# Shaping a minibinder against phosphoribosyl-ATP pyrophosphohydrolase

The target is phosphoribosyl-ATP pyrophosphohydrolase from Aminomonas paucivorans.

Target sequence: MTDGFRSLVEDFHQAMGLPVDGSLTDRGLQALRLGLLREELEELEEAVQAYQESPDPSRAGALLKELADLQYVVTGYAVTFGLPLEEAFLRVHESNLTKRDPQGRPTVREDGKVLKGSHYRPPHLDDLMEAGR

Starting minibinder: SEEEYAERLEEVTEYLREIKKVLYYLLALLSRPGLSPEEREAIIRFIRENVEYLRREAAELKKSRSPRIRKKAEKIEDKADVIEEVLEMFEEEQ

Predicted complex (target, then binder):
Amino acid sequence: MTDGFRSLVEDFHQAMGLPVDGSLTDRGLQALRLGLLREELEELEEAVQAYQESPDPSRAGALLKELADLQYVVTGYAVTFGLPLEEAFLRVHESNLTKRDPQGRPTVREDGKVLKGSHYRPPHLDDLMEAGR
Amino acid sequence: SEEEYAERLEEVTEYLREIKKVLYYLLALLSRPGLSPEEREAIIRFIRENVEYLRREAAELKKSRSPRIRKKAEKIEDKADVIEEVLEMFEEEQ
């Protein structure tokens, strides 16, 4: 199986001497990684705003670049703390597929609230974290 | 004047855009094994000097009568505060 974003970003961290497999309780690393995430989301928001104010191919490219940067930083959080994000993502995906019945119709309560389908299964990730984070 | 505040805001905003990647990289270097005490102190000083610069500029820009300029000055200050909070956490681990 070809490794996806994880192996690419892990290679980058190793080449640059950046943290890999650090502790989730490391307050400095957590603050650093959360700061990077917040900054990158803001850059994406600005790129979206710039595109909507004046659409053109250059601004579309800048928007796509910021989206890729956000994915890179999300992956970097998982690399920094040794988190099995790919497996977690797959389990979240499978869980999300259980929110609707096979016909794609949500269950609607009498007051109009959309409910999860009768077969909804929440994601369970605890076994992935048993490696001592 | 308000034109001077607007120009100053633009300059500080562009500087912040350029320097913040450097500052976050330097913060990450504080976690590397093998930094000498002198290297560590130089990194901390550089980060702190930039935090202080951004705070001084934000404080001056907050004197503007423009709500837009003051709001952006607050955002600049908030970003400097986050960087300092990260730095303080690395200093506490010493």

All structures and binding effects here are model predictions, and experiments might show something different.

## The loop and the central helix contacts

The first trial changes the binder's Arg32 to Gln, at a loop position that only grazes the target's Gly17. The variant is predicted to bind more avidly than the starting design, and it becomes the parent, on which further substitutions are made. Gln32 rests against the target's Pro19, although the binder's Glu93 loses a hydrogen bond to the backbone of the target's Gly28. A shorter, neutral side chain may sit more comfortably beside this largely nonpolar target loop.

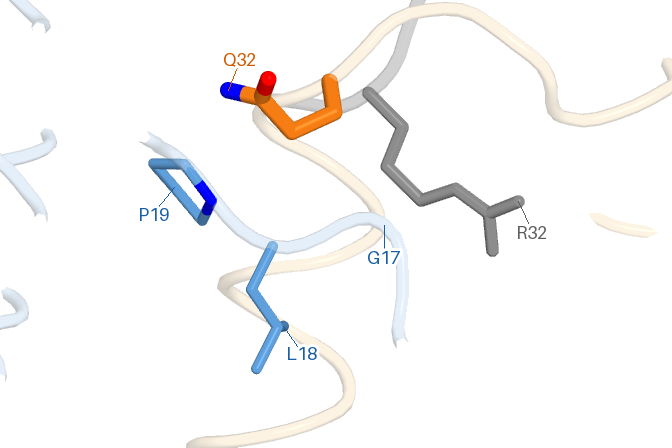
Arg32 to Gln near the target's Gly17, Leu18 and Pro19, with the old side chain gray, the new one orange and target residues blue. These views use one predicted model apiece and draw its polar contacts as dashes; the discussion ignores those that don't recur across predictions.

Next come Tyr24 to His and Met89 to Phe. On the binder's first helix, Tyr24 lies against the target's Gly35 and Leu36; on its third, Met89 meets the target's Arg27, Gly28 and Ala31. Introduced into the parent, the pair produces a predicted loss in binding and is dropped. His24 touches the target's Leu32 and Leu36 but leaves Gly35, while Phe89 keeps methionine's partners. The smaller, more polar histidine may cover this surface less well, though the rigid phenylalanine could also be responsible.

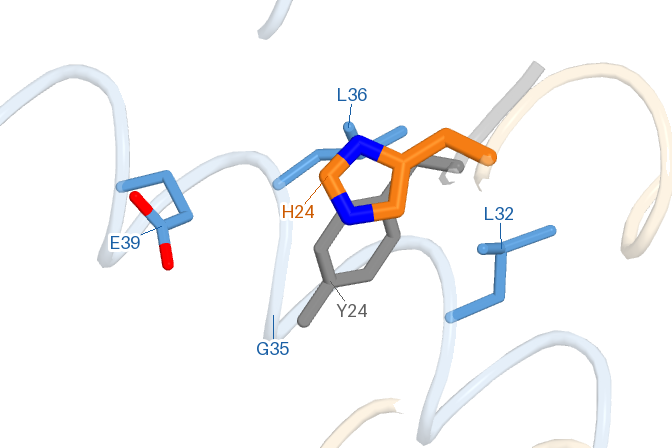
Tyr24 to His, with the target's Leu32, Gly35, Leu36 and Glu39.

The third trial combines Lys20 to Tyr with Gln32 to Phe. The binder's Lys20 forms salt bridges with the target's Glu39 and Glu43, and its Gln32 contacts the target's Pro19. When evaluated, the pair hurts predicted binding severely, so the parent stays. The binder cannot be placed on the target with confidence, leaving no new contacts to interpret. Either aromatic ring might be too bulky for its site.

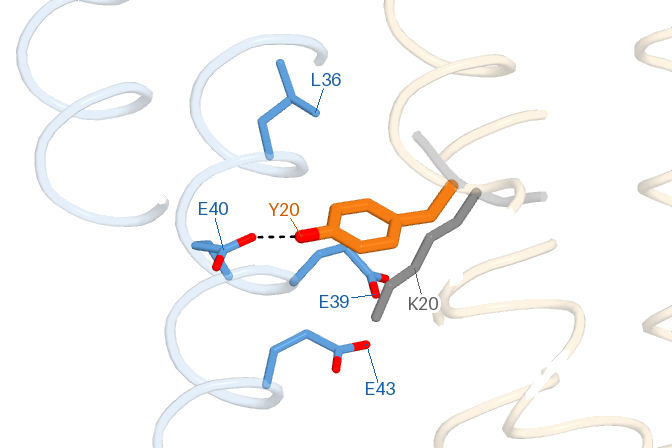
Lys20 to Tyr, with the target's Leu36, Glu39, Glu40 and Glu43.

Leu27 to Tyr and Val86 to Thr alter binder residues facing the same patch: Leu27 brushes the target's Leu32, and Val86 sits against its Ala31 and Leu32. Introduce both and what you get is a steep decline in predicted binding, and neither is kept. Again, no reliable bound arrangement emerges. Threonine may bring an unwelcome hydroxyl to a hydrophobic surface, or tyrosine may crowd it.

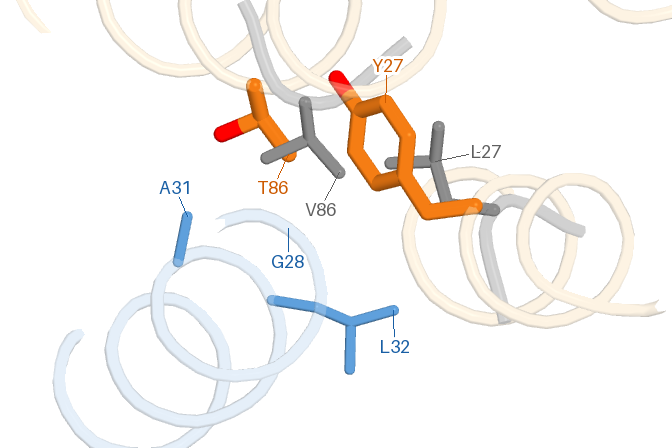
Val86 to Thr and Leu27 to Tyr, with the target's Gly28, Ala31 and Leu32.

## The acidic patch and its hydrophobic neighbors

Lys20 to Ser replaces the binder's link to the target's Glu39 and Glu43. It comes with Glu93 to Trp, at a binder glutamate close to the target's like-charged Asp26. The bottom line is that predicted binding is essentially unaffected, and the parent stands. Ser20 still touches the target's Glu39, without the salt bridges, and Trp93 finds no lasting partner. The binder's Tyr24 and Tyr25 also adjust their contacts. Perhaps the bridges are dispensable, or perhaps relieving repulsion at position 93 offsets their loss.

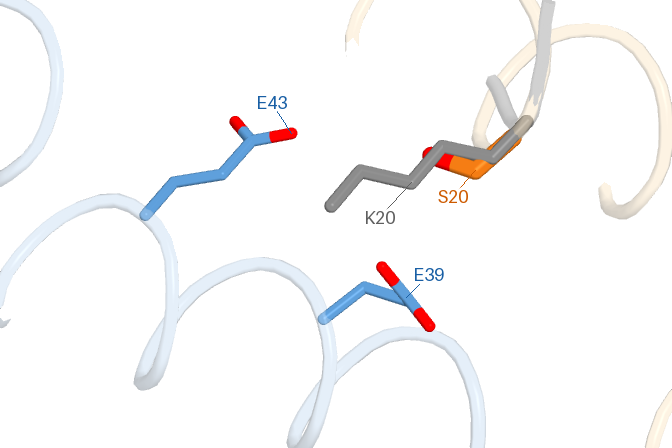
Lys20 to Ser, with the target's Glu39 and Glu43.

The sixth trial makes Glu18 to Gln and Val86 to Ile. The binder's Glu18 has no consistent target contact, while its Val86 meets the target's Ala31 and Leu32. With these on the binder, predicted binding is up, and this design becomes the parent. Ile86 keeps the same partners, and Gln18 stays uninvolved. Isoleucine's extra carbon may fill the hydrophobic contact better, and shedding a negative charge may suit an acidic target, but their contributions cannot be separated.

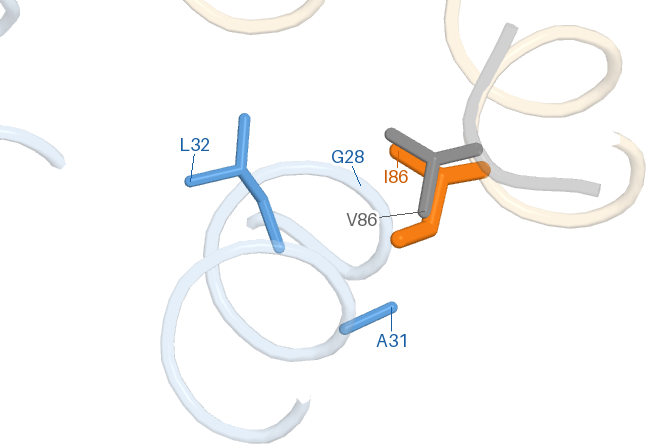
Val86 to Ile, with the target's Gly28, Ala31 and Leu32.

Lys20 to Pro changes only the binder lysine that pairs with the target's Glu39 and Glu43. This variant is expected to bind less avidly than the parent and is set aside. Pro20 scarcely reaches the target's Glu39, and the binder's Lys21 takes up salt bridges with the target's Glu40 and Glu43. The binder's Tyr25 and Gln32 lose the target's Met16 and Pro19, respectively. Since the serine variant tolerated losing the lysine, proline's tendency to distort a helix is a likely cause.

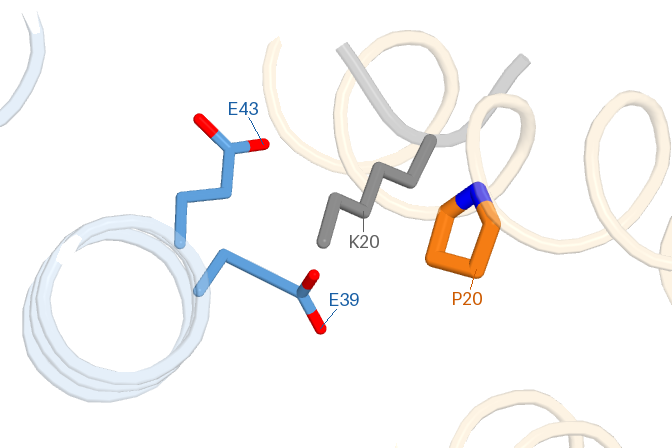
Lys20 to Pro, with the target's Glu39 and Glu43.

Further along that helix come Tyr25 to Asn and Leu29 to Ile. The binder's Tyr25 covers the target's Met16 and Leu18, and its Leu29 skims the target's Met16 and Gly17. Together the substitutions produce a loss in modelled binding, and the parent is retained. Both new side chains make only glancing contact with the target's Leu18. Asparagine is probably too small and polar to replace a ring on this greasy patch, though isoleucine may contribute.

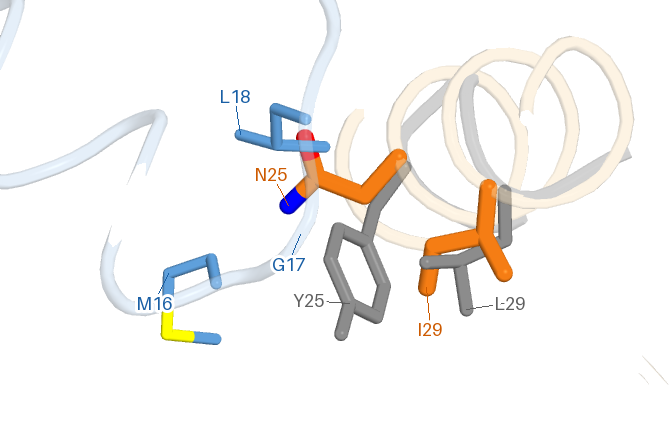
Tyr25 to Asn and Leu29 to Ile, with the target's Met16, Gly17 and Leu18.

On the binder's third helix, the next trial pairs Lys79 to Arg with Met89 to Glu. Lys79 forms salt bridges with the target's Glu39 and Glu42, while Met89 lies along its Arg27, Gly28 and Ala31. Evaluation predicts that the pair hurts binding greatly, and it is not carried forward. Arg79 preserves the bridges. Glu89 gains one with the target's Arg27 but loses Ala31, suggesting that a charge pair is a poor trade for nonpolar packing here, although the arginine could share the blame.

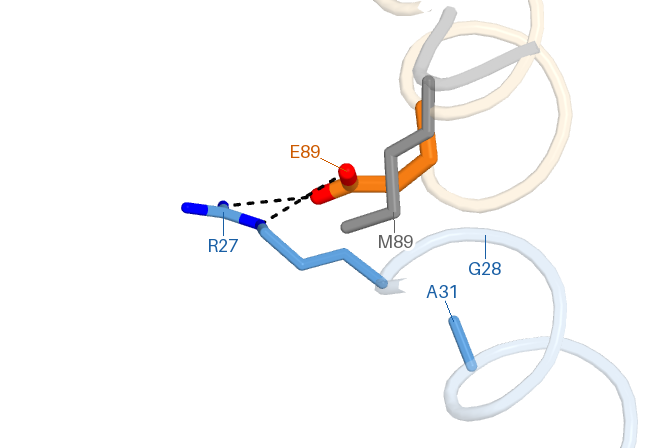
Met89 to Glu, with the target's Arg27, Gly28 and Ala31.

## The first helix and the periphery

Glu11 to Ala and Leu16 to Tyr change two residues on the binder's first helix, neither in regular contact with the target. Make both and you get an improvement in predicted binding, giving a new parent. Ala11 remains out of contact, but Tyr16 leans against the target's Glu39 and hydrogen-bonds to it. Tyrosine's reach and hydroxyl plausibly explain the gain, though alanine also removes a negative charge and favors a helix.

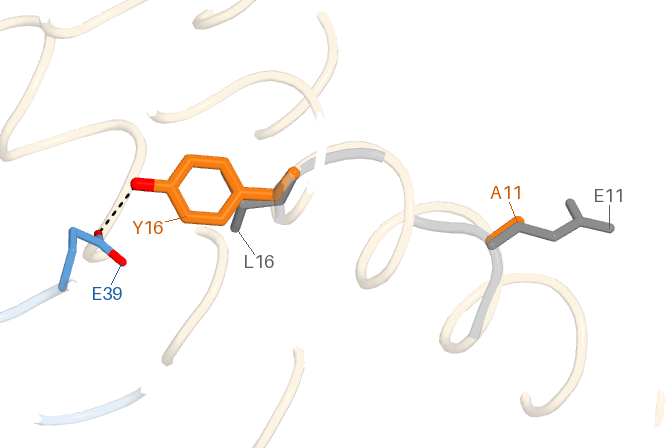
Leu16 to Tyr and Glu11 to Ala, with the target's Glu39.

Tyr25 to Glu, made alone, replaces the binder ring that lies over the target's Met16 and Leu18. The bottom line is poorer predicted binding, so the tyrosine stays. Glu25 holds no contact with the target, and the binder's Lys21 loses a salt bridge to the target's Asp69. Like the asparagine variant, this suggests that the patch needs a large, mostly nonpolar partner.

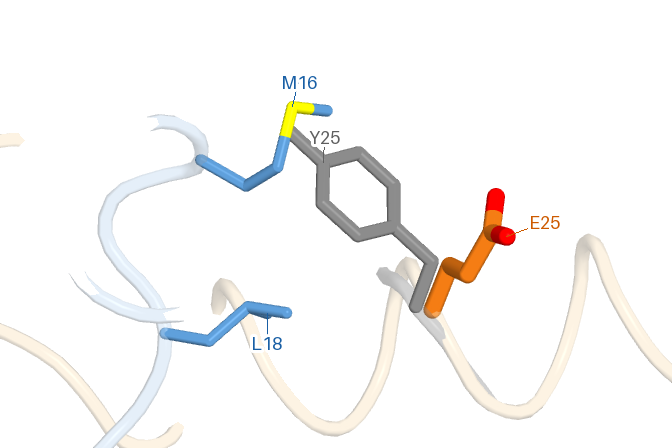
Tyr25 to Glu, with the target's Met16 and Leu18.

Ile43 to Met and Asp78 to Ala fall on the binder's second and third helices, where neither original residue engages the target. They leave predicted binding about level with the parent, which is kept. The replacements do not engage it either, probably explaining the indifference. The bridge from the binder's Lys21 to the target's Asp69 disappears here too, so it seems to matter little.

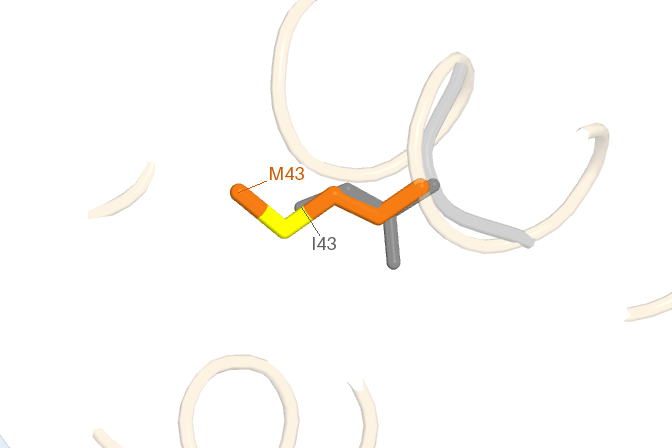
Ile43 to Met, with no target residue near enough to be drawn.

The following trial makes Tyr16 to Met and Glu93 to Asp. The binder's Tyr16 hydrogen-bonds to the target's Glu39, and its Glu93 sits near the target's Asp26. The variant is predicted to bind less avidly than the parent and is discarded. Met16 on the binder has no stable target contact, while Asp93 preserves the like-charge pairing. This supports a role for the tyrosine, without excluding a cost from aspartate.

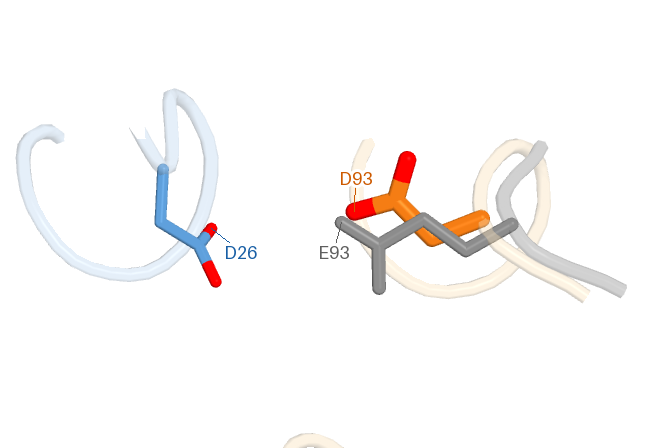
Glu93 to Asp, with the target's Asp26.

## The third helix and its surroundings

Leu27 to His comes with Phe90 to Leu. The binder's Leu27 lightly touches the target's Leu32, and its Phe90 spans the target's Gly28, Leu29 and Leu32. Introduced into the parent, they produce a large loss in predicted binding and are rejected. The binder shifts position: His27 hydrogen-bonds to the target's Asp26 and meets its Leu29, while Leu90 retains only Gly28. New salt bridges elsewhere do not compensate. A smaller side chain at 90, a polar one at 27, or both may unseat the hydrophobic contact.

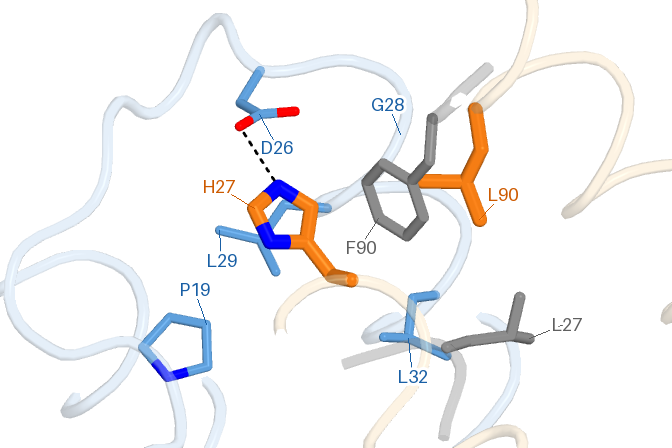
Phe90 to Leu and Leu27 to His, with the target's Pro19, Asp26, Gly28, Leu29 and Leu32.

Tyr25 to Glu returns alongside Met89 to Gln. The binder's Tyr25 contacts the target's Met16 and Leu18, and its Met89 the target's Arg27, Gly28 and Ala31. Evaluated together, they sharply hurt predicted binding, and the parent remains. Glu25 again finds no partner, Gln89 loses the target's Ala31, and the binder's Phe90 loses the target's Leu32. The drop exceeds that for Tyr25 to Glu alone, implicating Gln89. As with glutamate there, a polar tip seems ill suited to the alanine's methyl group.

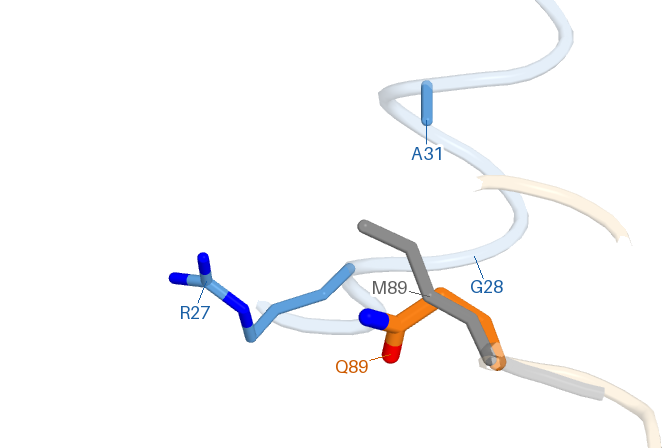
Met89 to Gln, with the target's Arg27, Gly28 and Ala31.

Arg65 to Pro, in a binder loop, is paired with Ile76 to Leu on the third helix; neither residue maintains a target contact. Introduce them and you get no real shift in predicted binding, so the parent is unchanged. Both replacements stay off the interface, though the binder's Tyr24 picks up the target's Leu32. Proline is probably easier to accommodate in this loop than within a helix.

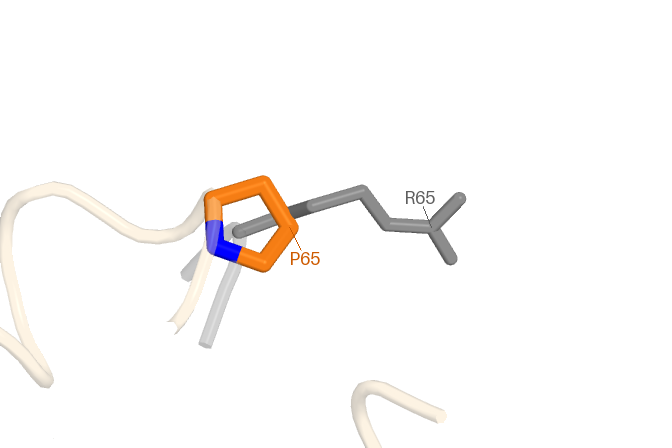
Arg65 to Pro, with no target residue close enough to appear.

## What this target wants from a binder

The best design carries Glu11 to Ala, Leu16 to Tyr, Glu18 to Gln, Arg32 to Gln and Val86 to Ile. It is predicted to bind far better than the starting design, with a confidently modelled interface.

Final minibinder: SEEEYAERLEAVTEYYRQIKKVLYYLLALLSQPGLSPEEREAIIRFIRENVEYLRREAAELKKSRSPRIRKKAEKIEDKADVIEEILEMFEEEQ

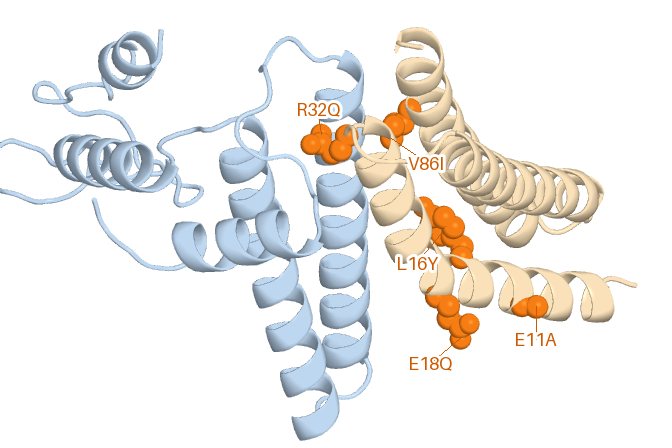
The final complex, with the target pale blue, the binder pale orange and side chains that differ from the start as orange spheres.

The predictions favor broad hydrophobic coverage. The binder's Ile86, Met89 and Phe90 cover the target helix from Arg27 to Leu32, and its Tyr24 continues over the target's Gly35 and Leu36. Binder position 25 needs a large, mostly nonpolar side chain for the target's Met16 and Leu18, while a neutral glutamine at 32 suits the target's Pro19.

Around the target's Glu39, the favored design supplies a hydrogen-bonding Tyr16, plus Lys20 and Lys79, which also reach the target's Glu43 and Glu42, respectively. Lys20 may be replaceable by something small, but proline there is disfavored.

Avoid small polar or acidic residues at binder position 25 and polar ones at 89. On evidence from paired substitutions only, keep Leu27 and Phe90, keep 86 nonpolar, and be wary of rings at 20 and 32. In these predictions, a new salt bridge does not appear to repay lost hydrophobic packing.